A nanobody against flavin reductase from Micromonospora coxensis

The starting design is a nanobody that lies along a helix of flavin reductase from Micromonospora coxensis, with CDR3 reaching toward the target's N-terminal loop. Residues are numbered sequentially along each chain, without an antibody numbering scheme. All structures and effects described here are computed predictions, not measurements.

The target sequence, possibly a single domain, is: MVSGHLPRRPSWACRGCAEPWPCPAYRRRLRPAQQPLAVVVLTTQAVDAIRDLAEPPERVLRRFLWFTPLTEADCLAVLRSTGHA

The starting nanobody is: QVQLQESGGGLVQAGDSLRLSCAASGRTDNILVMGWFRQAPGKEREFVAGILSFSGSTHYADFVKGRFTISRDNVKNTVYLQMNSLKPEDTAVYYCAAIESGTDSDDENYFDYWGQGTQVTVSS

Predicted starting complex, target first:
Amino acid sequence: MVSGHLPRRPSWACRGCAEPWPCPAYRRRLRPAQQPLAVVVLTTQAVDAIRDLAEPPERVLRRFLWFTPLTEADCLAVLRSTGHA
Amino acid sequence: QVQLQESGGGLVQAGDSLRLSCAASGRTDNILVMGWFRQAPGKEREFVAGILSFSGSTHYADFVKGRFTISRDNVKNTVYLQMNSLKPEDTAVYYCAAIESGTDSDDENYFDYWGQGTQVTVSS
Repeated sequence: MVSGHLPRRPSWACRGCAEPWPCPAYRRRLRPAQQPLAVVVLTTQAVDAIRDLAEPPERVLRRFLWFTPLTEADCLAVLRSTGHA
Repeated sequence: QVQLQESGGGLVQAGDSLRLSCAASGRTDNILVMGWFRQAPGKEREFVAGILSFSGSTHYADFVKGRFTISRDNVKNTVYLQMNSLKPEDTAVYYCAAIESGTDSDDENYFDYWGQGTQVTVSS
């Protein structure tokens, strides 16, 4: 992620392309070897995004993590940490 | 506002073990992740392992799974990386890093805080 594809808070739009974060450019660049880091990063971003966005927490989790091997336990932990489980 | 201090690096032979430590100090209440990266000369910094504070779940780069174990001591705000069966290709500077809730990062790896690094050298 070199070309300025970073999230902007509190809107969670990509700073580089303005698409909803995680943006298509970010997702297309993820290789299998990068998935462990991506899960760590996106899960923690989802915690903040649930607080920032006026969306159901489960929708935010899906938006951030649908393309990763996130476990059900991690999803429940995010919901608990944000007061939704 | 968060300081990270690594320790435990050194010179070892292939097959040896090392344990790295990273102590976090300062305002640590909102740290969501602590983890380890490494950088060998002439290479890009790469993710090694991370642990999520709110679930305790651990995540490893494919190249270290099975040989390295990340763990944490919540009382001491310290994270450990147990490295077993070390190989010469594990030679690198190892960095502790952390993600804080609510902070935007300009970092390419999206981590907010970084330690100064500790050298691990594995000779054959």

The helix, from target Pro36 to Val47, offers a largely nonpolar face to the binder's CDR1, CDR2 and framework residues Phe37 and Phe47. In CDR3, binder Ser101 and Gly102 hydrogen-bond to target Asp48, binder Asp104 and Asp106 pair with target arginines, and binder Tyr110 rests among target Leu6, Pro7, Trp21, Tyr26 and Val41. This design is the current lead as we begin.

The first design changes leucine 52 to tyrosine, serine 57 to alanine, isoleucine 99 to leucine and aspartate 107 to threonine. Predicted affinity is much lower. Binder Leu52 and Ile99 had rested on target Thr43 and Val41, while the other two were peripheral. The variant has no reliable placement, so the cause cannot be traced.

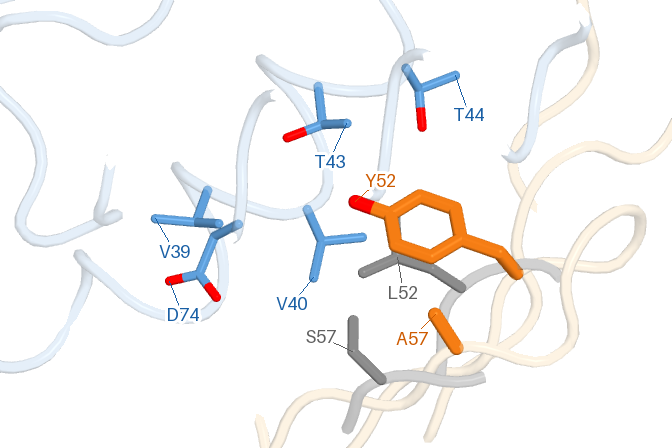
Leucine 52 to tyrosine and serine 57 to alanine near target Val40, Thr43 and Asp74, with old side chains gray, new ones orange and target residues blue. Each close-up shows one of several predicted models, with close polar atoms joined by dashes; the text counts only contacts that most of the models share.

Another design takes isoleucine 99 to methionine, threonine 103 to leucine, glutamate 108 to glycine and tyrosine 110 to leucine, and predicted affinity falls far below the lead's. Binder Met99 adds target Thr44, but binder Leu110 keeps only target Val41 of the tyrosine's partners. The hydrogen bond and salt bridge to target Arg9 also disappear, suggesting a looser CDR3.

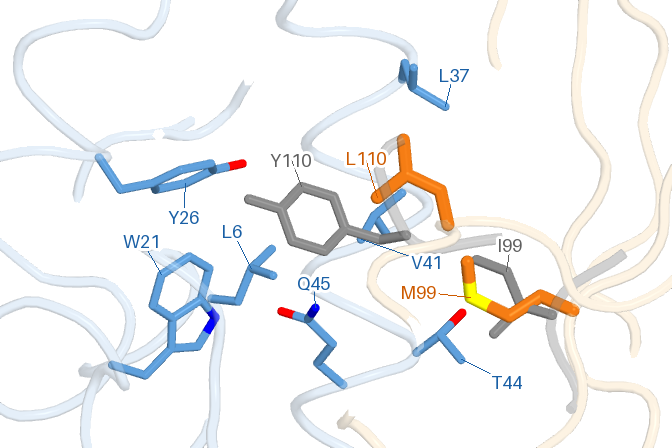
Tyrosine 110 to leucine and isoleucine 99 to methionine, with target Leu6, Trp21, Tyr26, Val41 and Thr44.

Changing phenylalanine 111 to aspartate gives much lower predicted affinity. The ring only grazed target Leu37, Val40 and Val41, yet the complex is now uncertain. A carboxylate probably suits that greasy patch poorly, or the ring may support CDR3 itself.

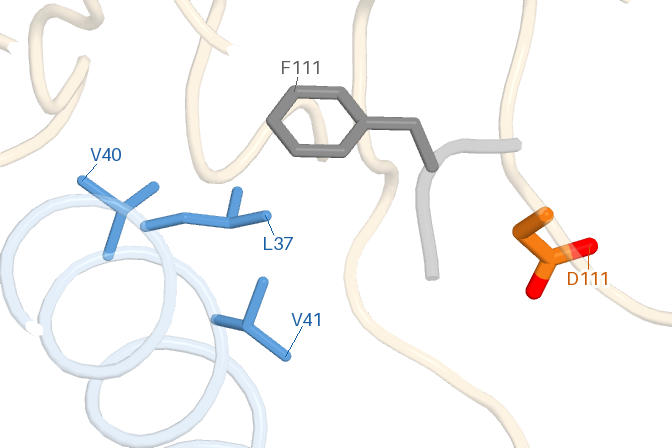
Phenylalanine 111 to aspartate, overlaid on the earlier pose beside target Leu37, Val40 and Val41.

With phenylalanine 54 to methionine, predicted affinity is lower. This CDR2 side chain still reaches target Val47, Ala77 and Val78 but gives up Thr43 and Ser81. A broad ring seems to span the two target helices better than a slender chain.

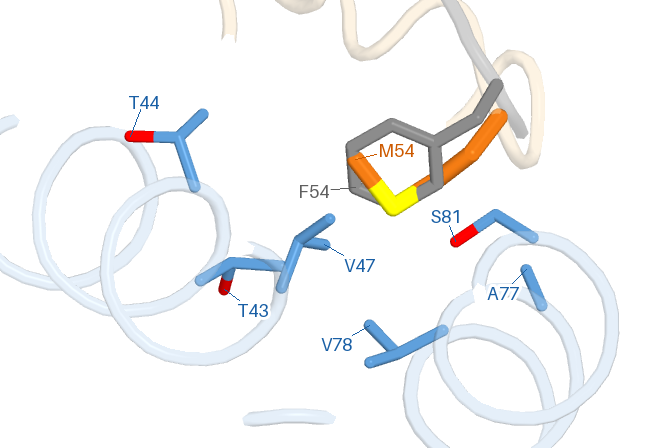
Phenylalanine 54 to methionine among target Thr43, Val47, Ala77, Val78 and Ser81.

Serine 55 to isoleucine, glycine 102 to tyrosine, aspartate 104 to glutamate and tyrosine 110 to histidine together leave predicted affinity much lower. The three CDR3 positions had held target Asp48, Arg9, Arg15 and the patch around Trp21. No dependable pose emerges, and no one replacement can be blamed.

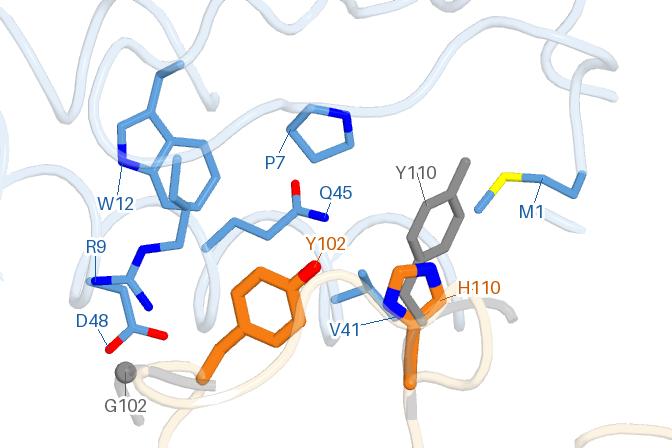
Tyrosine 110 to histidine and glycine 102 to tyrosine near target Pro7, Arg9, Val41 and Asp48.

A design combines aspartate 104 to serine, aspartate 107 to tyrosine, asparagine 109 to serine and tyrosine 110 to tryptophan. Its predicted affinity is far lower. Neither new serine holds the target, binder Tyr107 only brushes target Leu6, and binder Trp110 misses target Trp21 and Tyr26. The salt bridges to target Arg9 and Arg15 are gone, plausibly part of the cost.

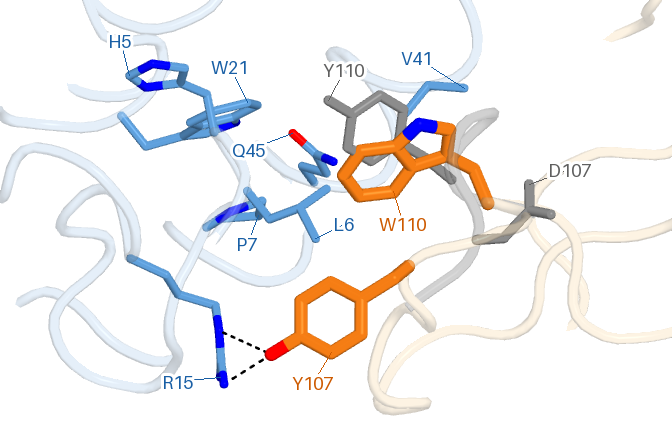
Tyrosine 110 to tryptophan and aspartate 107 to tyrosine, with target Leu6, Pro7, Trp21 and Val41.

Replacing leucine 32 with arginine makes predicted affinity higher. This CDR1 position trades packing on target Thr44 and Val47 for a salt bridge to target Asp48, and that charge pairing likely drives the gain. CDR3 also resettles, with binder Ser105 bonding to target Gln45, binder Asp106 pairing with target Arg29, and binder Tyr110 moving to the helix. This design becomes the current lead.

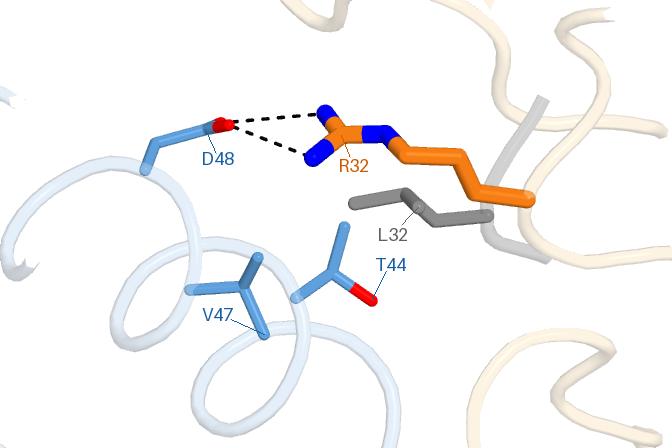
Leucine 32 to arginine beside target Thr44, Val47 and Asp48.

On that background, aspartate 106 to tyrosine brings much lower predicted affinity. The aspartate lay against target Leu6, Trp21 and Tyr26 while pairing with Arg29, whereas the tyrosine reaches only Leu6 and Pro7. The binder shifts and loses its links to target Arg15 and Gln45, so the acid appears to anchor the loop.

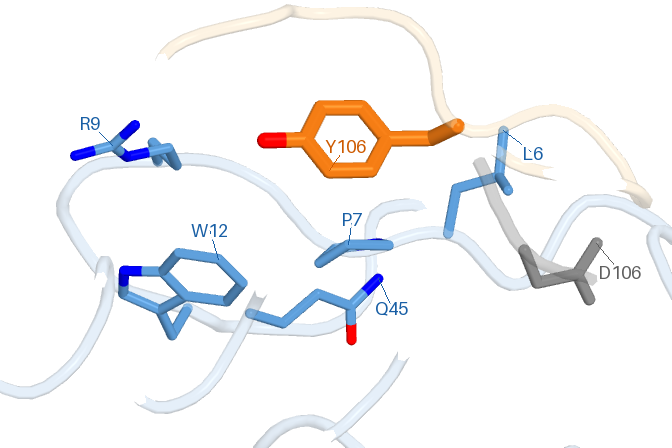
Aspartate 106 to tyrosine near target Leu6, Pro7 and Arg9, with the old binder overlaid on the new pose.

Tyrosine 110 to serine leaves predicted affinity about the same. The serine keeps target Val41 but lets go of Thr44, Gln45 and Asp48. Binder Arg32 and Thr103 pick up target Thr44, perhaps compensating. The ring looks dispensable in this arrangement, though the lead is unchanged.

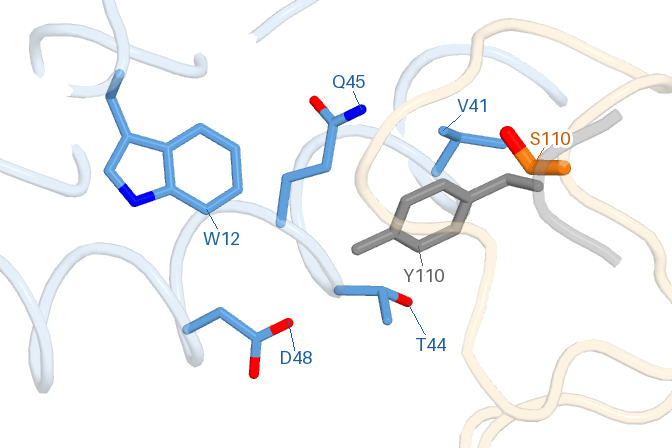
Tyrosine 110 to serine, with target Val41, Thr44, Gln45 and Asp48.

When arginine 32 to leucine joins serine 55 to aspartate, isoleucine 99 to leucine and aspartate 104 to serine, predicted affinity is much lower. The model finds no convincing pose. The set removes the charges that paired with target Asp48 and Arg15 and puts an acid where the binder met target Val78; any of these could matter.

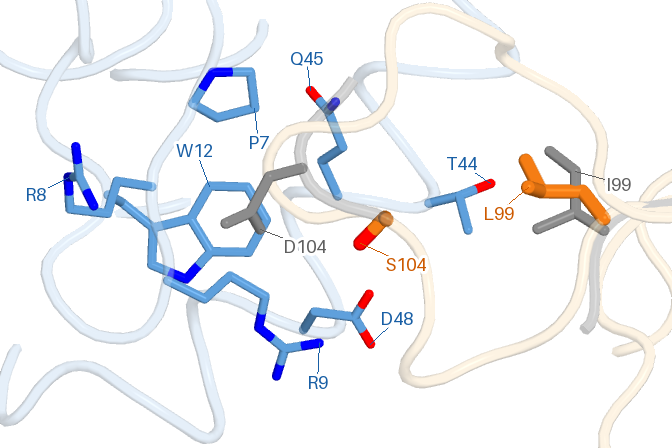
Aspartate 104 to serine and isoleucine 99 to leucine, overlaid on the earlier pose near target Arg9, Thr44 and Gln45.

Next come arginine 32 to threonine, phenylalanine 54 to leucine, serine 55 to alanine and isoleucine 99 to proline. Predicted affinity is again far lower. Binder Thr32 cannot form the salt bridge to target Asp48, binder Leu54 retains only target Ser81, and the other two make little or no contact. The smaller side chains seem to leave the helices poorly covered.

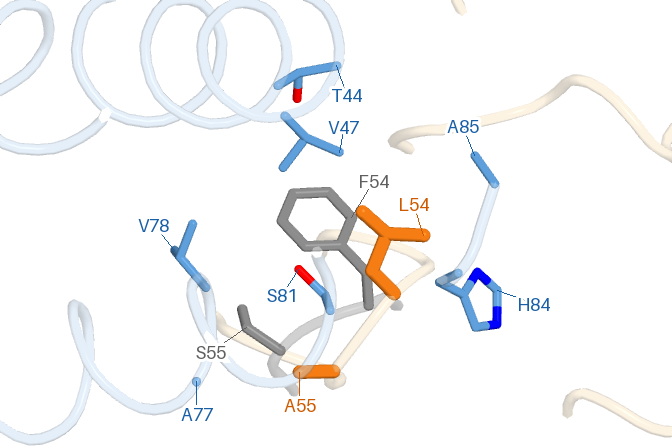
Phenylalanine 54 to leucine and serine 55 to alanine, with target Val47, Ala77, Val78 and Ser81.

For aspartate 104 to tryptophan, predicted affinity drops a long way. The aspartate paired with target Arg15, which a bulky, neutral indole cannot do. That is a plausible cause, although the new pose is too uncertain to confirm it.

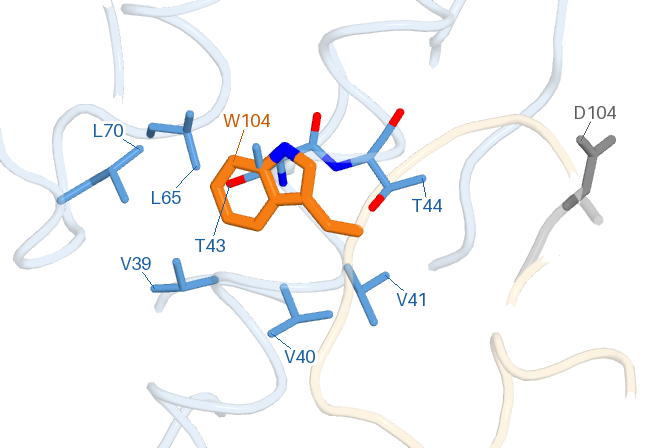
Aspartate 104 to tryptophan, overlaid on the earlier pose, with target Val40, Thr43, Leu65 and Leu70.

A further design carries arginine 32 to asparagine, phenylalanine 54 to tyrosine, aspartate 106 to tyrosine and tyrosine 110 to phenylalanine, with much lower predicted affinity. It has no trustworthy pose. The charges facing target Asp48 and Arg29 are both removed, and binder Tyr106 was already costly alone, so the conservative ring replacements cannot be judged.

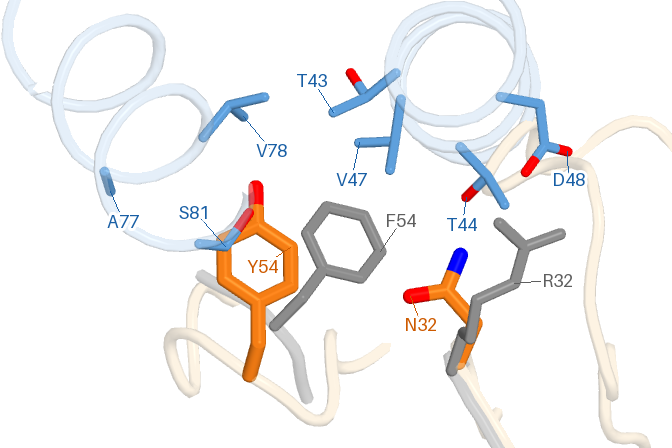
Phenylalanine 54 to tyrosine and arginine 32 to asparagine, overlaid on the earlier pose by target Thr43, Val47, Asp48 and Ser81.

With serine 55 to isoleucine, threonine 103 to lysine, aspartate 104 to glutamate and tyrosine 110 to serine, predicted affinity is higher. Binder Ile55 covers target Ala77 as well as Val78, and the backbone of binder Lys103 bonds to target Gln45. The longer Glu104 keeps the salt bridge to target Arg15, lies along Pro7, Arg8 and Arg9, and bonds to the Arg9 backbone. Binder Ser110 again touches just target Val41. Credit cannot be divided, and all four pass into the new current lead.

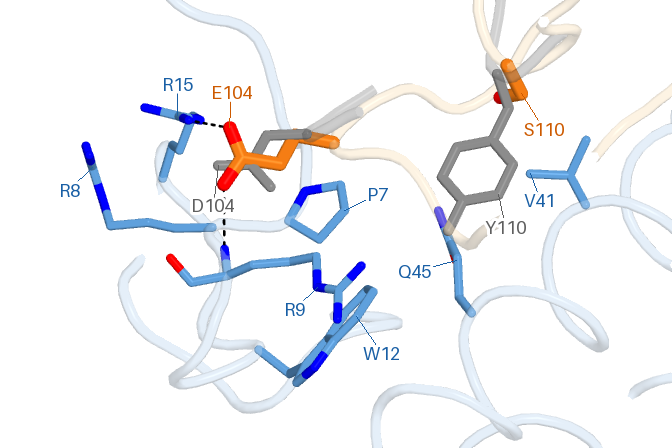
Aspartate 104 to glutamate and tyrosine 110 to serine, with target Pro7, Arg8, Arg9, Arg15 and Val41.

Serine 53 to phenylalanine yields higher predicted affinity. Neither side chain makes steady contact with the target, so direct packing does not explain it. The new ring may reshape CDR2, since neighboring Phe54 gains target Thr44 and Thr82 and swaps packing on Ser81 for a backbone hydrogen bond. This design is now the current lead.

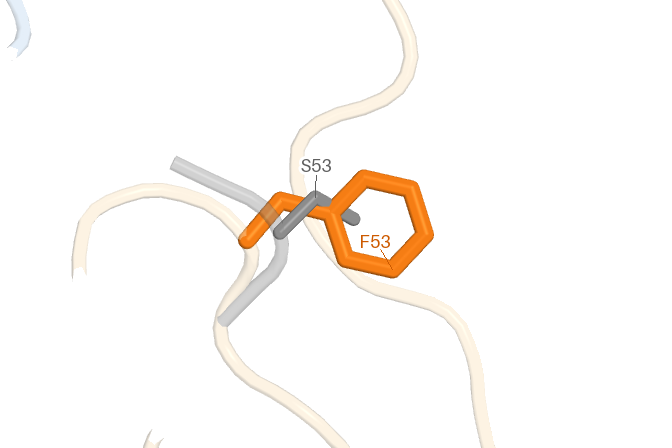
Serine 53 to phenylalanine, with no target residue near enough to draw.

After glycine 102 to proline, predicted affinity is much lower. The glycine backbone bonded to target Arg9 and Asp48, while proline merely leans on Thr44 and Gln45. Proline has no amide hydrogen and restricts the backbone, which probably spoils this part of CDR3.

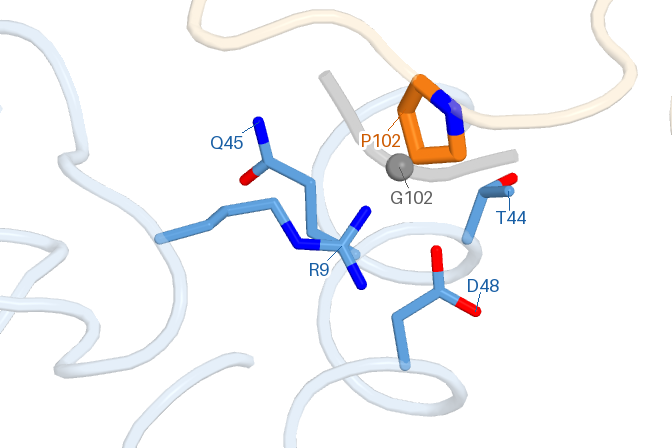
Glycine 102 to proline among target Arg9, Thr44, Gln45 and Asp48.

Glutamate 104 to tyrosine lowers predicted affinity. The ring still lies on target Arg9, but the Arg15 salt bridge and the hydrogen bond to the Arg9 backbone are lost. As with tryptophan, aromatic bulk seems a poor substitute for charge.

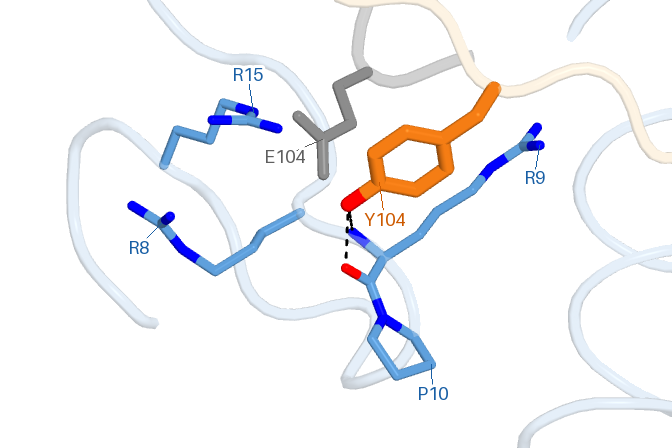
Glutamate 104 to tyrosine by target Arg8, Arg9 and Arg15, with the old binder overlaid on the new pose.

Combining arginine 32 to leucine, leucine 52 to glutamate, serine 101 to glycine and glycine 102 to glutamine makes predicted affinity much lower. The binder cannot be placed with confidence. Losing the salt bridge to target Asp48, putting a charge against target Val40 and Thr43, or disturbing the CDR3 backbone could each contribute.

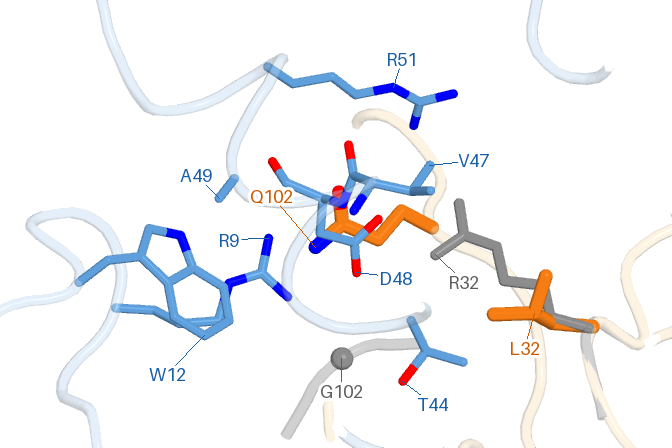
Glycine 102 to glutamine and arginine 32 to leucine, overlaid on the earlier pose near target Arg9, Val47, Asp48 and Arg51.

The best design overall is therefore the one that added Phe53, and it also carries Arg32, Ile55, Lys103, Glu104 and Ser110. Its predicted affinity is much higher than that of the starting design, and its interface is modelled with confidence.

Its sequence is: QVQLQESGGGLVQAGDSLRLSCAASGRTDNIRVMGWFRQAPGKEREFVAGILFFIGSTHYADFVKGRFTISRDNVKNTVYLQMNSLKPEDTAVYYCAAIESGKESDDENSFDYWGQGTQVTVSS

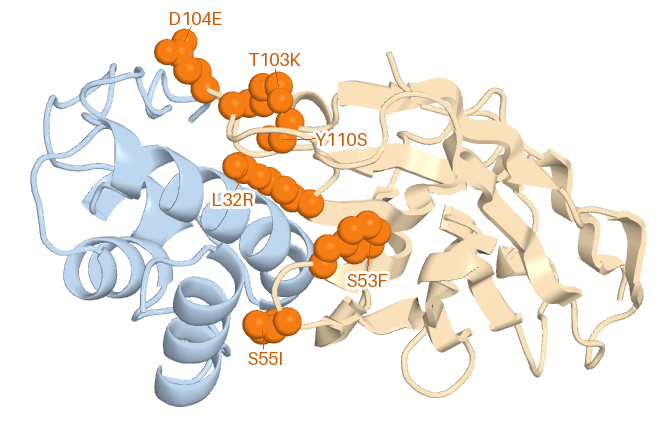
The whole final complex, with the target pale blue, the binder pale orange and side chains that differ from the start as orange spheres.

The predictions favor a binder that covers this target's helices with nonpolar side chains and matches the charges beside them. Binder Phe47, Leu52, His59 and Phe111 cover the stretch from target Pro36 to Thr43. Phenylalanine at binder position 54 bridges the helices, with Ile55 alongside on target Ala77 and Val78 and Phe53 apparently helping indirectly. Arginine is favored at binder position 32, opposite target Asp48, despite the nearby positive charge of target Arg51.

In CDR3, the predictions favor glycine at 102 for backbone bonds, an acid at 104 for target Arg15 and aspartate at 106 for target Arg29, while 110 can be small once Arg32 is present. They argue against aromatics in place of those acids, proline at 102, aspartate at 111 and methionine in place of the ring at 54.